# Nanobody mutations against an alphaproteobacterial methylated-DNA--protein-cysteine methyltransferase

Target, methylated-DNA--protein-cysteine methyltransferase from Alphaproteobacteria: MPDVISVETPIGLLFARGSDAITHLGWTKKVKSSPNALLREAQRQIEAYFQGELKRFDLPLLPQGTSFQCQIWQHLKSIPYGNTVSYGALGATLSTSARAIGGACGANPIPLLIPCHRIVGQDGHLTGYSGGNGLQTKKQLLLLEKRYLNNSRSAPTQ

Starting nanobody, numbered sequentially along the chain: DVQLVESGGGSVQAGGSLRLSCAASGKTLLIKTMGWFRQAPGKEREGVAAGLVLFTNTYYADSVKGRFTVSLDNAENTVYLQMNSLKPEDTALYYCAAKNSYYGSKLKPEEYNYWGQGTQVTVSS

This is the structural model for those sequences.
């Protein structure tokens, strides 16, 4: 299998695929070891993210989808670490429905790196997540980000 | 830095149950994994059980699987060890420990950064 790496994480064994850019991220049961320099860097960043040491991924991404899906995924990438945006609010910004936003989030080919876990319902209600253990994984990612958010903003000198 | 305080030890008859608690304080954001270890007289410290902070992953030594359960209360920075069907062979000084990583071995004491003082568990026949 060309150009794929697997990464052990608290949310399961992930794979990442790409050559000049990351095109896919998902869950796998098998360790895969056909890396390249980009994928080794992706592994380093994913590991740092789970350690609470990385708040923003800096990796070239090339998700494949419709023009509409790509527009939504681009906006998801701008949601800051430790923050959430509602489906409705993003829908209003993009002149589309919350349902259409949800559909694009479910079609996200690069979860985690495109942070669809940061989209939530109106009152913070969690409604869906297509990766890992579903809503449990989404909840865990949000809790991790909340735990380490304060380390990166106006942190006390300690 | 990080302080760990165990409680809940004591004496029970074989077949009985005990629940150990360990509260973490200080720089608790450093803690990614919490575990329980034990040391019987004349033996090396061995891993018993561990869990990941914020996640549901748990790990057990073969000798305690099905009898012991580790759980974490992330809001209280506390790890518990529920010990059921206790045997005289479980008699030991039980330690709470914490490490700064989700990675590596969960049951090897040399990988843990912080240690409590221990609580005695004695199981009589």
């Amino acid at each position: 299998m060309p150009d794929v790496i697997s990464v052990e994480t608290p949310i399961g064994l992930l794979f990442a695929r790409g050559s000049d850019a990351i095109t896919h991220l998902g869950w796998t049961k098998k360790v895969k070891s056909s890396p390249n320099a980009l994928l080794r860097e992706a592994q380093r960043q994913i590991e740092a993210y789970f350690q609470g040491e990385l708040k923003r991924f800096d990796l070239p991404l090339l998700p494949q989808g419709t023009s509409f899906q790509c527009q939504i995924w681009q906006h998801l990438k701008s949601i800051p670490y430790g923050n959430t945006v509602s489906y409705g609010a993003l829908g209003a910004t993009l002149s589309t429905s919350a349902r259409a936003i949800g559909g694009a989030c479910g079609a996200n080919p690069i979860p985690l790196l495109i942070p669809c876990h940061r989209i939530v319902g109106q009152d913070g209600h969690l409604t869906g997540y297509s990766g890992g253990n579903g809503l449990q994984t989404k909840k865990q990612l949000l809790l991790l980000e909340k735990r380490y958010l304060n380390n990166s903003r106006s942190a006390p000198t300690q | 830095d990080v302080q760990l305080v165990e409680s809940g030890g004591g004496s029970v008859q074989a077949g009985g149950s005990l629940r150990l608690s360990c509260a973490a304080s200080g720089k608790t954001l450093l803690i990614k994994t919490m575990g329980w270890f034990r040391q019987a007289p004349g033996k090396e410290r061995e891993g018993v059980a561990a869990g990941l902070v914020l996640f549901t992953n748990t790990y057990y030594a073969d000798s305690v699987k099905g009898r012991f359960t580790v759980s974490l209360d992330n809001a209280e920075n506390t790890v518990y060890l529920q010990m059921n069907s206790l045997k005289p062979e479980d008699t030991a000084l039980y330690y709470c420990a914490a490490k700064n990583s989700y990675y590596g071995s969960k049951l090897k004491p040399e990988e843990y950064n912080y240690w409590g003082q221990g609580t005695q568990v004695t199981v009589s026949s």

All structures and binding effects described here come from computation rather than experiment.

## Phenylalanine in place of Leu29 and serine in place of Leu52

The nanobody's Leu29, in CDR1, lies against target Arg147 and Tyr148, with a backbone hydrogen bond to the latter. Its Leu52, in CDR2, rests on target Pro10. The mutant greatly underperforms the starting design in silico and cannot be placed reliably on the target. Added bulk at 29, lost nonpolar contact at 52, or both could be responsible.

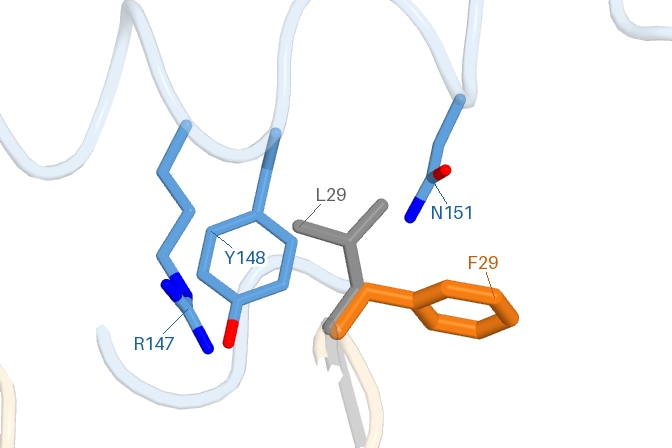
Phenylalanine in place of Leu29, overlaid on the earlier design's pose near Arg147 and Tyr148, with the old side chain gray, the new one orange and target residues blue. Here and below, any dashes link polar atoms that lie close in one sampled model; the text counts only contacts that most of the models share.

## Asparagine in place of Leu30 and phenylalanine in place of Tyr103

Binder Leu30 has no consistent contact, while Tyr103 in CDR3 meets the target's helical Glu47 and Gln51. Together the mutations are expected to enhance affinity, and both are kept. Asn30 stays clear of the target, but Phe103 adds contact with target Pro10 and Phe50. Binder Asn57 also settles against Pro10 and hydrogen-bonds to its backbone. Removing the hydroxyl may let the ring sit closer to this nonpolar patch, though this mutant does not separate the two mutations.

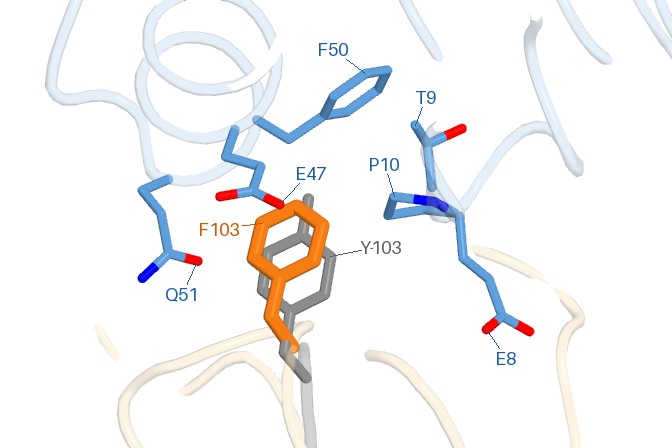
Phenylalanine in place of Tyr103, with target Pro10, Glu47, Phe50 and Gln51.

## Glutamine in place of Phe55 and tryptophan in place of Asn57

In CDR2, Phe55 nestles among target Pro10, Ile11, Phe50, Gln140 and Leu144, and Asn57 holds the Pro10 backbone. A large predicted loss follows, with no dependable binding pose. Glutamine is probably a poor match for the mostly hydrophobic site, and tryptophan may be too bulky to replace asparagine. Either could account for the result.

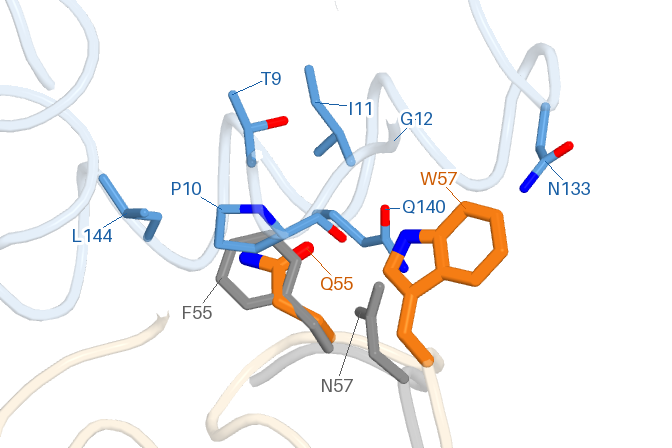
Glutamine in place of Phe55 and tryptophan in place of Asn57, with target Pro10, Ile11, Gln140 and Leu144.

## Valine in place of Ile31

Ile31 in CDR1 only grazes target Arg147 and Tyr148. The mutant outperforms the best design so far in silico, and valine is carried forward. Val31 forms a backbone hydrogen bond to Arg147. Since the side chain does not make that bond, its smaller size may help indirectly by letting the loop settle.

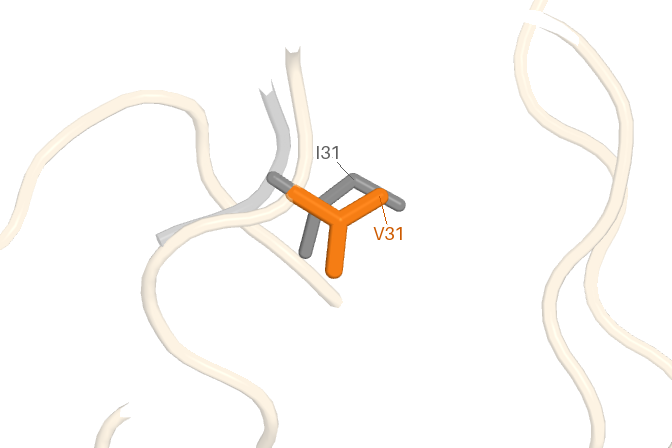
Valine in place of Ile31, with no target residue close enough to be drawn.

## Tryptophan in place of Phe55 and phenylalanine in place of Tyr102

Binder Phe55 occupies the hydrophobic site between target Pro10 and Leu144. Tyr102, in CDR3, covers target Pro10 and Phe50 and makes a backbone hydrogen bond to Gln51. This pair is expected to reduce affinity sharply. Both new rings keep their predecessors' contacts, but binder Val31 and Leu54 lose theirs with target Arg147. The larger tryptophan may push the neighboring loops out of position.

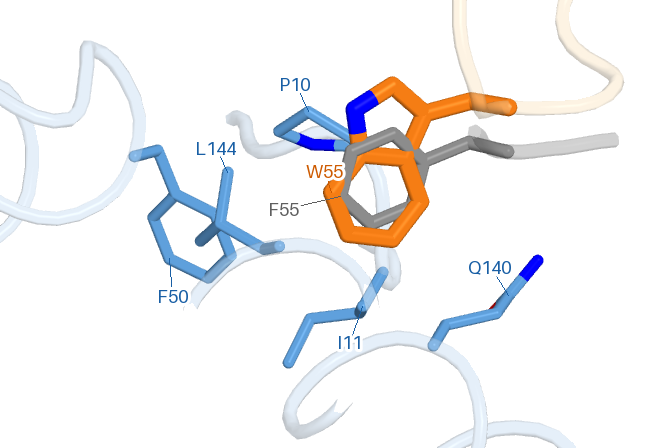
Tryptophan in place of Phe55, with target Pro10, Ile11, Phe50, Gln140 and Leu144.

## Proline in place of Thr56 and phenylalanine in place of Tyr102

Thr56 in CDR2 brushes target Gln136 and Gln140, while Tyr102 contacts Pro10, Phe50 and Gln51. The result is a predicted gain, and both mutations join the best design so far. Pro56 rests against Gln140, Phe102 retains the tyrosine's contacts, and binder Leu54 now reaches target Leu143. Proline could stiffen the loop, and phenylalanine could better suit the nonpolar surface. The presence of Phe102 here also points to Trp55 as the previous mutant's liability.

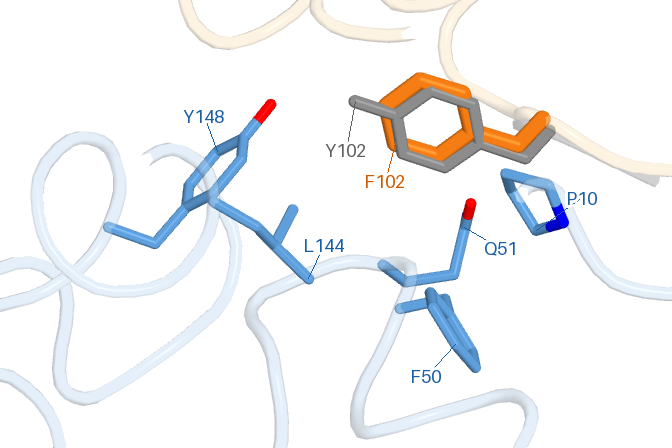
Phenylalanine in place of Tyr102, with target Pro10, Phe50 and Gln51.

## Valine in place of Asn57 and methionine in place of Ser101

Binder Asn57 touches target Pro10 and bonds to its backbone, whereas Ser101 in CDR3 only skims target Gln51. In silico, the mutant underperforms by a wide margin. Met101 makes fuller contact with Gln51, but Val57 hardly reaches Pro10, and its side chain cannot form hydrogen bonds. Losing that polar anchor is a plausible cause, although methionine may contribute.

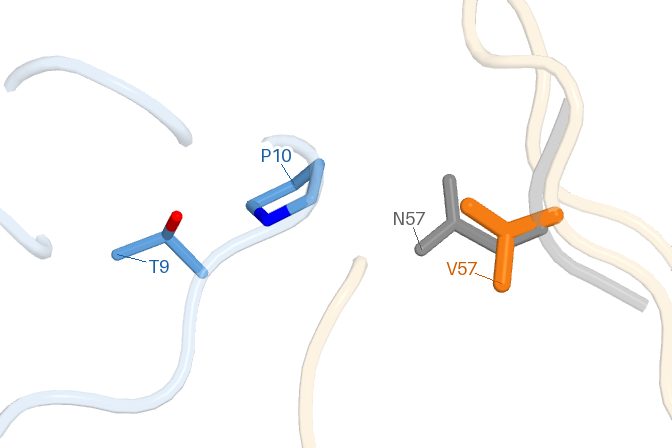
Valine in place of Asn57, with target Thr9 and Pro10.

## Tyrosine in place of Lys32 and methionine in place of Asn57

Lys32 in CDR1 lies along target Gln51 and Tyr148, and Asn57 is anchored at Pro10. The predicted loss is large. Tyr32 keeps the lysine's contacts and hydrogen-bonds to the Gln51 backbone, while Met57 touches Pro10 without bonding to it. As with valine, nonpolar contact at 57 seems unable to replace the amide, but a cost from Tyr32 cannot be excluded.

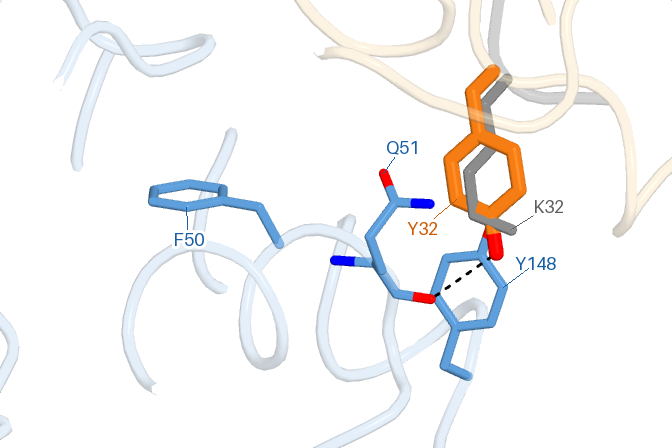
Tyrosine in place of Lys32, with target Phe50, Gln51 and Tyr148.

## Phenylalanine in place of Leu29 and leucine in place of Phe55

Binder Leu29 sits on target Arg147 and Tyr148, and Phe55 fills the site lined by Pro10, Ile11, Phe50, Gln140 and Leu144. The mutant falls far short of the best design so far in silico, and its position on the target is uncertain. Leucine may underfill the space left by the ring. However, Phe29 also appears in the first mutant, which likewise lacks a reliable pose, so either mutation is suspect.

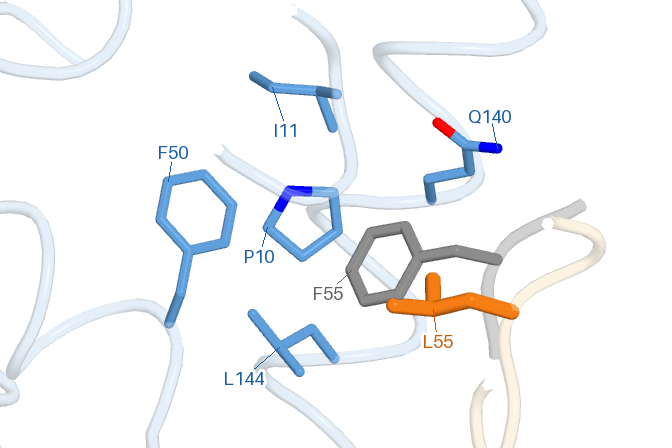
Leucine in place of Phe55, with target Pro10, Ile11, Phe50, Gln140 and Leu144.

## Tyrosine in place of Phe103

The binder's Phe103 spans target Pro10, Glu47, Phe50 and Gln51. Restoring the starting residue is expected to reduce affinity greatly. Tyr103 retains only Glu47 and Gln51, and binder Asn57 no longer lies snugly against Pro10. This single mutation isolates the hydroxyl, which apparently keeps the ring off the nonpolar patch, and supports Phe103 as a source of the earlier gain.

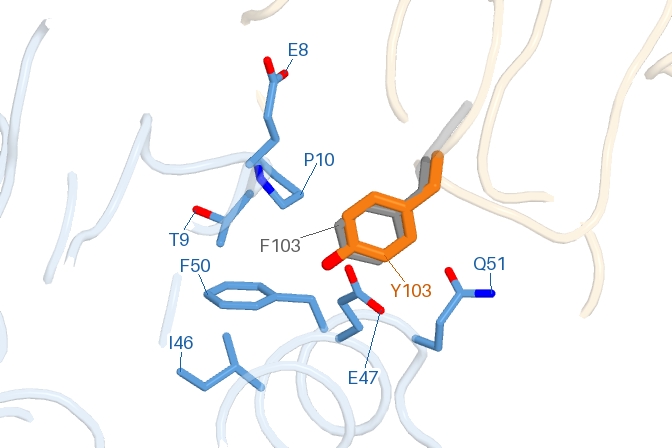
Tyrosine in place of Phe103, with target Pro10, Glu47, Phe50 and Gln51.

## Isoleucine in place of Leu52

Binder Leu52 leans on target Pro10. Its isomer underperforms in silico. Ile52 makes no lasting contact and binder Asn57 loosens against Pro10, although Phe102 gains packing with target Gln51 and Leu144. Branching nearer the backbone probably leaves isoleucine the wrong shape to reach the proline, despite its similar hydrophobicity.

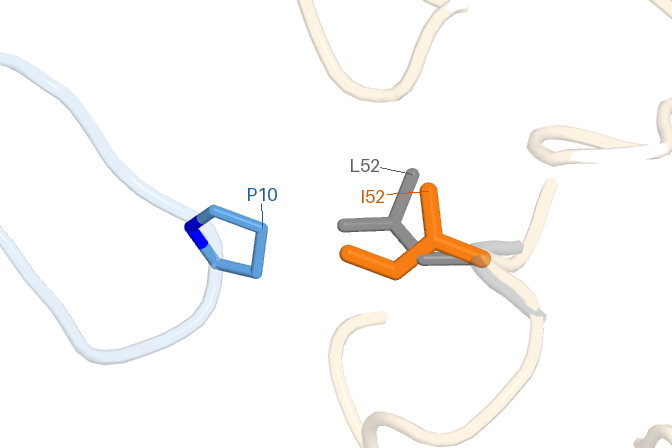
Isoleucine in place of Leu52, with target Pro10.

## Glutamate in place of Leu54 and tyrosine in place of Phe102

Leu54 in CDR2 lies across the target helix bearing Leu143, Leu144 and Arg147, while Phe102 contacts Pro10, Phe50 and Gln51. The combination gives a predicted loss. Glu54 forms a salt bridge with Arg147 but gives up both leucines, and Tyr102 keeps the phenylalanine's contacts. The charge pair may not repay the lost hydrophobic packing, though the restored hydroxyl at 102 could share the cost.

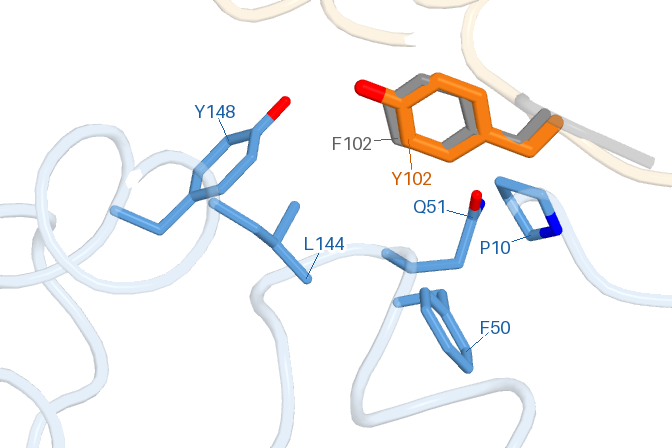
Tyrosine in place of Phe102, with target Pro10, Phe50 and Gln51.

## Threonine in place of Pro56

Binder Pro56 sits against target Gln140. Returning to threonine leaves predicted affinity essentially unchanged, and proline stays. Thr56 makes only glancing contact with Gln136 and Gln140. Proline's packing therefore seems to add little, which suggests that Phe102 supplied most of the gain when the two were introduced together.

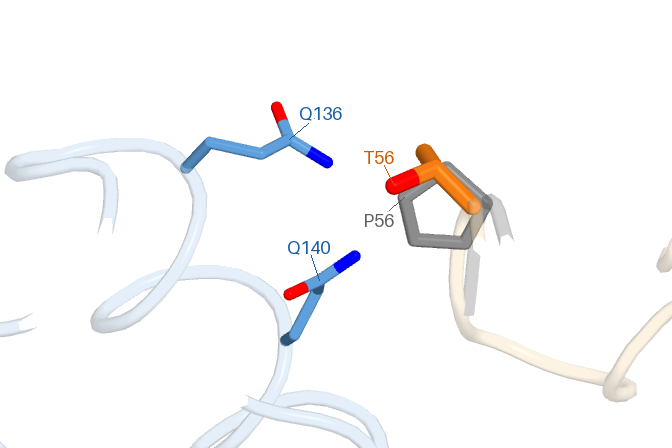
Threonine in place of Pro56, with target Gln136 and Gln140.

## Glutamine in place of Phe103

The ring of binder Phe103 covers target Pro10, Glu47, Phe50 and Gln51. With glutamine, the mutant underperforms severely in silico. Gln103 turns to target Glu8, in a strand, and hydrogen-bonds to its backbone. Elsewhere, binder Leu54 leaves Leu143, Asn57 loses its packing against Pro10, and Asn100 loses a backbone hydrogen bond to Gln51. The new polar contact seems a poor exchange for a ring that helps seat the wider interface.

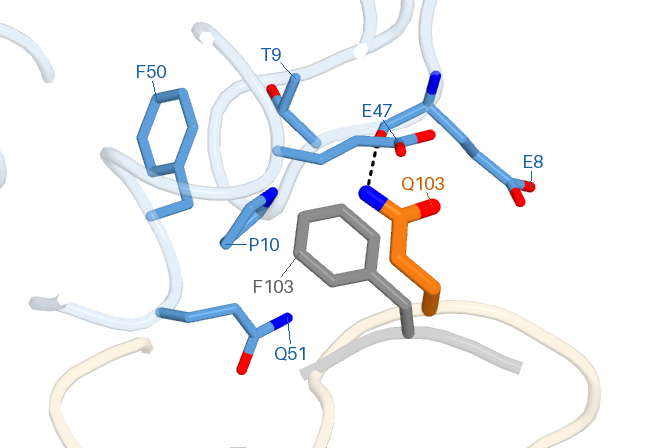
Glutamine in place of Phe103, with target Glu8, Pro10, Glu47, Phe50 and Gln51.

## Methionine in place of both Phe102 and Phe103

These adjacent binder rings share target Pro10, Phe50 and Gln51, with Phe103 also reaching Glu47. Replacing both is expected to reduce affinity substantially. Met102 loses Phe50, and Met103 makes only faint contacts. Binder Ser101 gains a hydrogen bond to Gln51, but the backbone bonds from Leu29 to Tyr148 and from Asn100 to Gln51 disappear, as does the contact of Leu54 with Leu143. Flexible hydrophobic chains probably cannot reproduce the broad, flat surfaces of the rings.

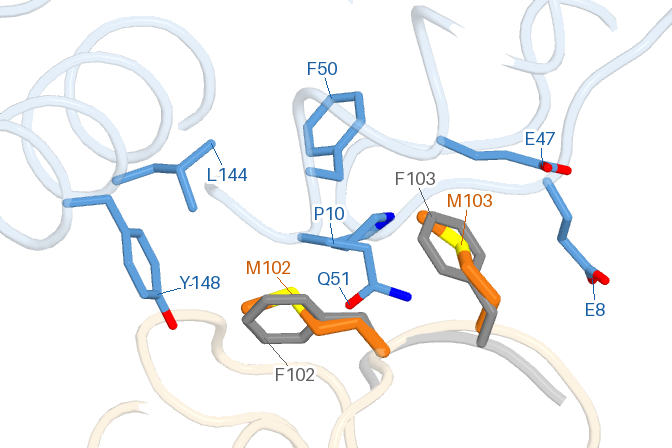
Methionine in place of Phe102 and Phe103, with target Pro10, Glu47, Phe50 and Gln51.

## Lysine in place of Leu54

Binder Leu54 contacts target Leu143, Leu144 and Arg147. Lysine brings a large predicted loss, and no credible pose emerges. It likely sacrifices hydrophobic packing while placing a positive charge beside Arg147. That would fit the milder loss of the mutant carrying glutamate, whose charge complements the arginine.

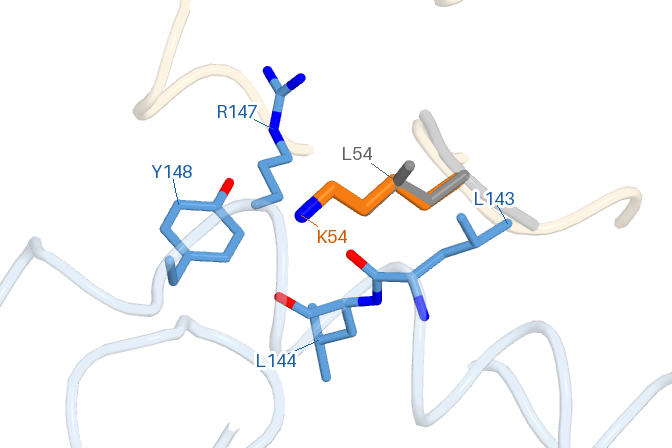
Lysine in place of Leu54, overlaid on the earlier design's pose near target Leu143, Leu144 and Arg147.

## Isoleucine in place of Pro56 and tyrosine in place of Asn100

Binder Pro56 touches target Gln140, and Asn100 in CDR3 makes a backbone hydrogen bond to target Gln51. The mutant underperforms the best design so far in silico. Ile56 only brushes Asn133, Gln136 and Gln140, while Tyr100 trades the Gln51 bond for contact with the target's terminal Gln158. Binder Leu29 and Lys32 gain hydrogen bonds to Arg147 and Gln51, respectively. The contacts do not clearly explain the loss, though the tolerance for threonine at 56 makes Tyr100 somewhat more suspect.

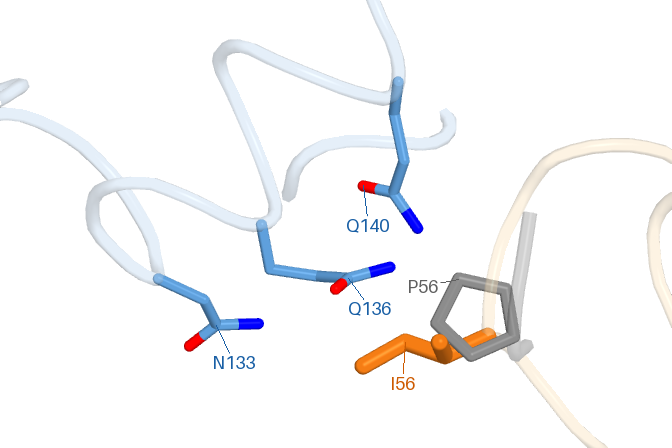
Isoleucine in place of Pro56, with target Asn133, Gln136 and Gln140.

## Glutamate in place of Phe55

Binder Phe55 is surrounded by target Pro10, Ile11, Phe50, Gln140 and Leu144. Glutamate is expected to reduce affinity drastically, and the mutant has no well-defined pose. The mutation removes the ring and would bury a charge among mostly nonpolar residues, which probably destabilizes the center of the interface.

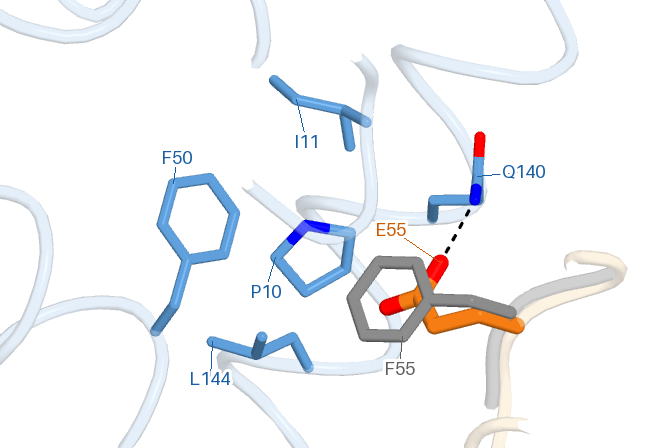
Glutamate in place of Phe55, with target Pro10, Ile11, Phe50, Gln140 and Leu144.

## The final design and the target's preferences

The best design overall has asparagine in place of Leu30, valine in place of Ile31, proline in place of Thr56, and phenylalanine in place of both Tyr102 and Tyr103. It far outperforms the starting nanobody in silico, and its interface is predicted with confidence.

Final sequence: DVQLVESGGGSVQAGGSLRLSCAASGKTLNVKTMGWFRQAPGKEREGVAAGLVLFPNTYYADSVKGRFTVSLDNAENTVYLQMNSLKPEDTALYYCAAKNSFFGSKLKPEEYNYWGQGTQVTVSS

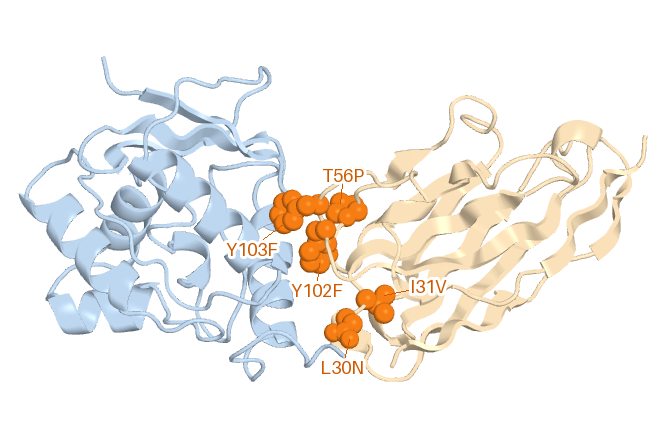
The final complex, with the target pale blue, the binder pale orange and side chains that differ from the start as orange spheres.

The predictions favor phenylalanine at binder positions 55, 102 and 103, gathered around target Pro10 and Phe50. The evidence is firmest at 103, where even an added hydroxyl is costly. Every mutant that replaces Phe55 also fares much worse, although only glutamate is tested alone. Leucine is favored at 52, against target Pro10, and at 54, against Leu143, Leu144 and Arg147.

Around this core, the predictions favor keeping Asn57 for its hydrogen bond to the Pro10 backbone, Leu29 and Lys32 beside target Tyr148, and Asn100 beside Gln51, although these are changed only in pairs. Backbone bonds from binder Thr28 and Leu29 to Arg147 and Tyr148 hold CDR1 in the model. Valine is preferred to isoleucine at 31, even though its bond to Arg147 does not persist in the final interface, and position 56 accepts proline or threonine.

The changes to avoid are charge at 54 or 55, polar groups at 103, flexible chains in place of the CDR3 rings, and probably extra bulk at 55. New hydrogen bonds or salt bridges do not rescue the mutants that give up hydrophobic packing on this target.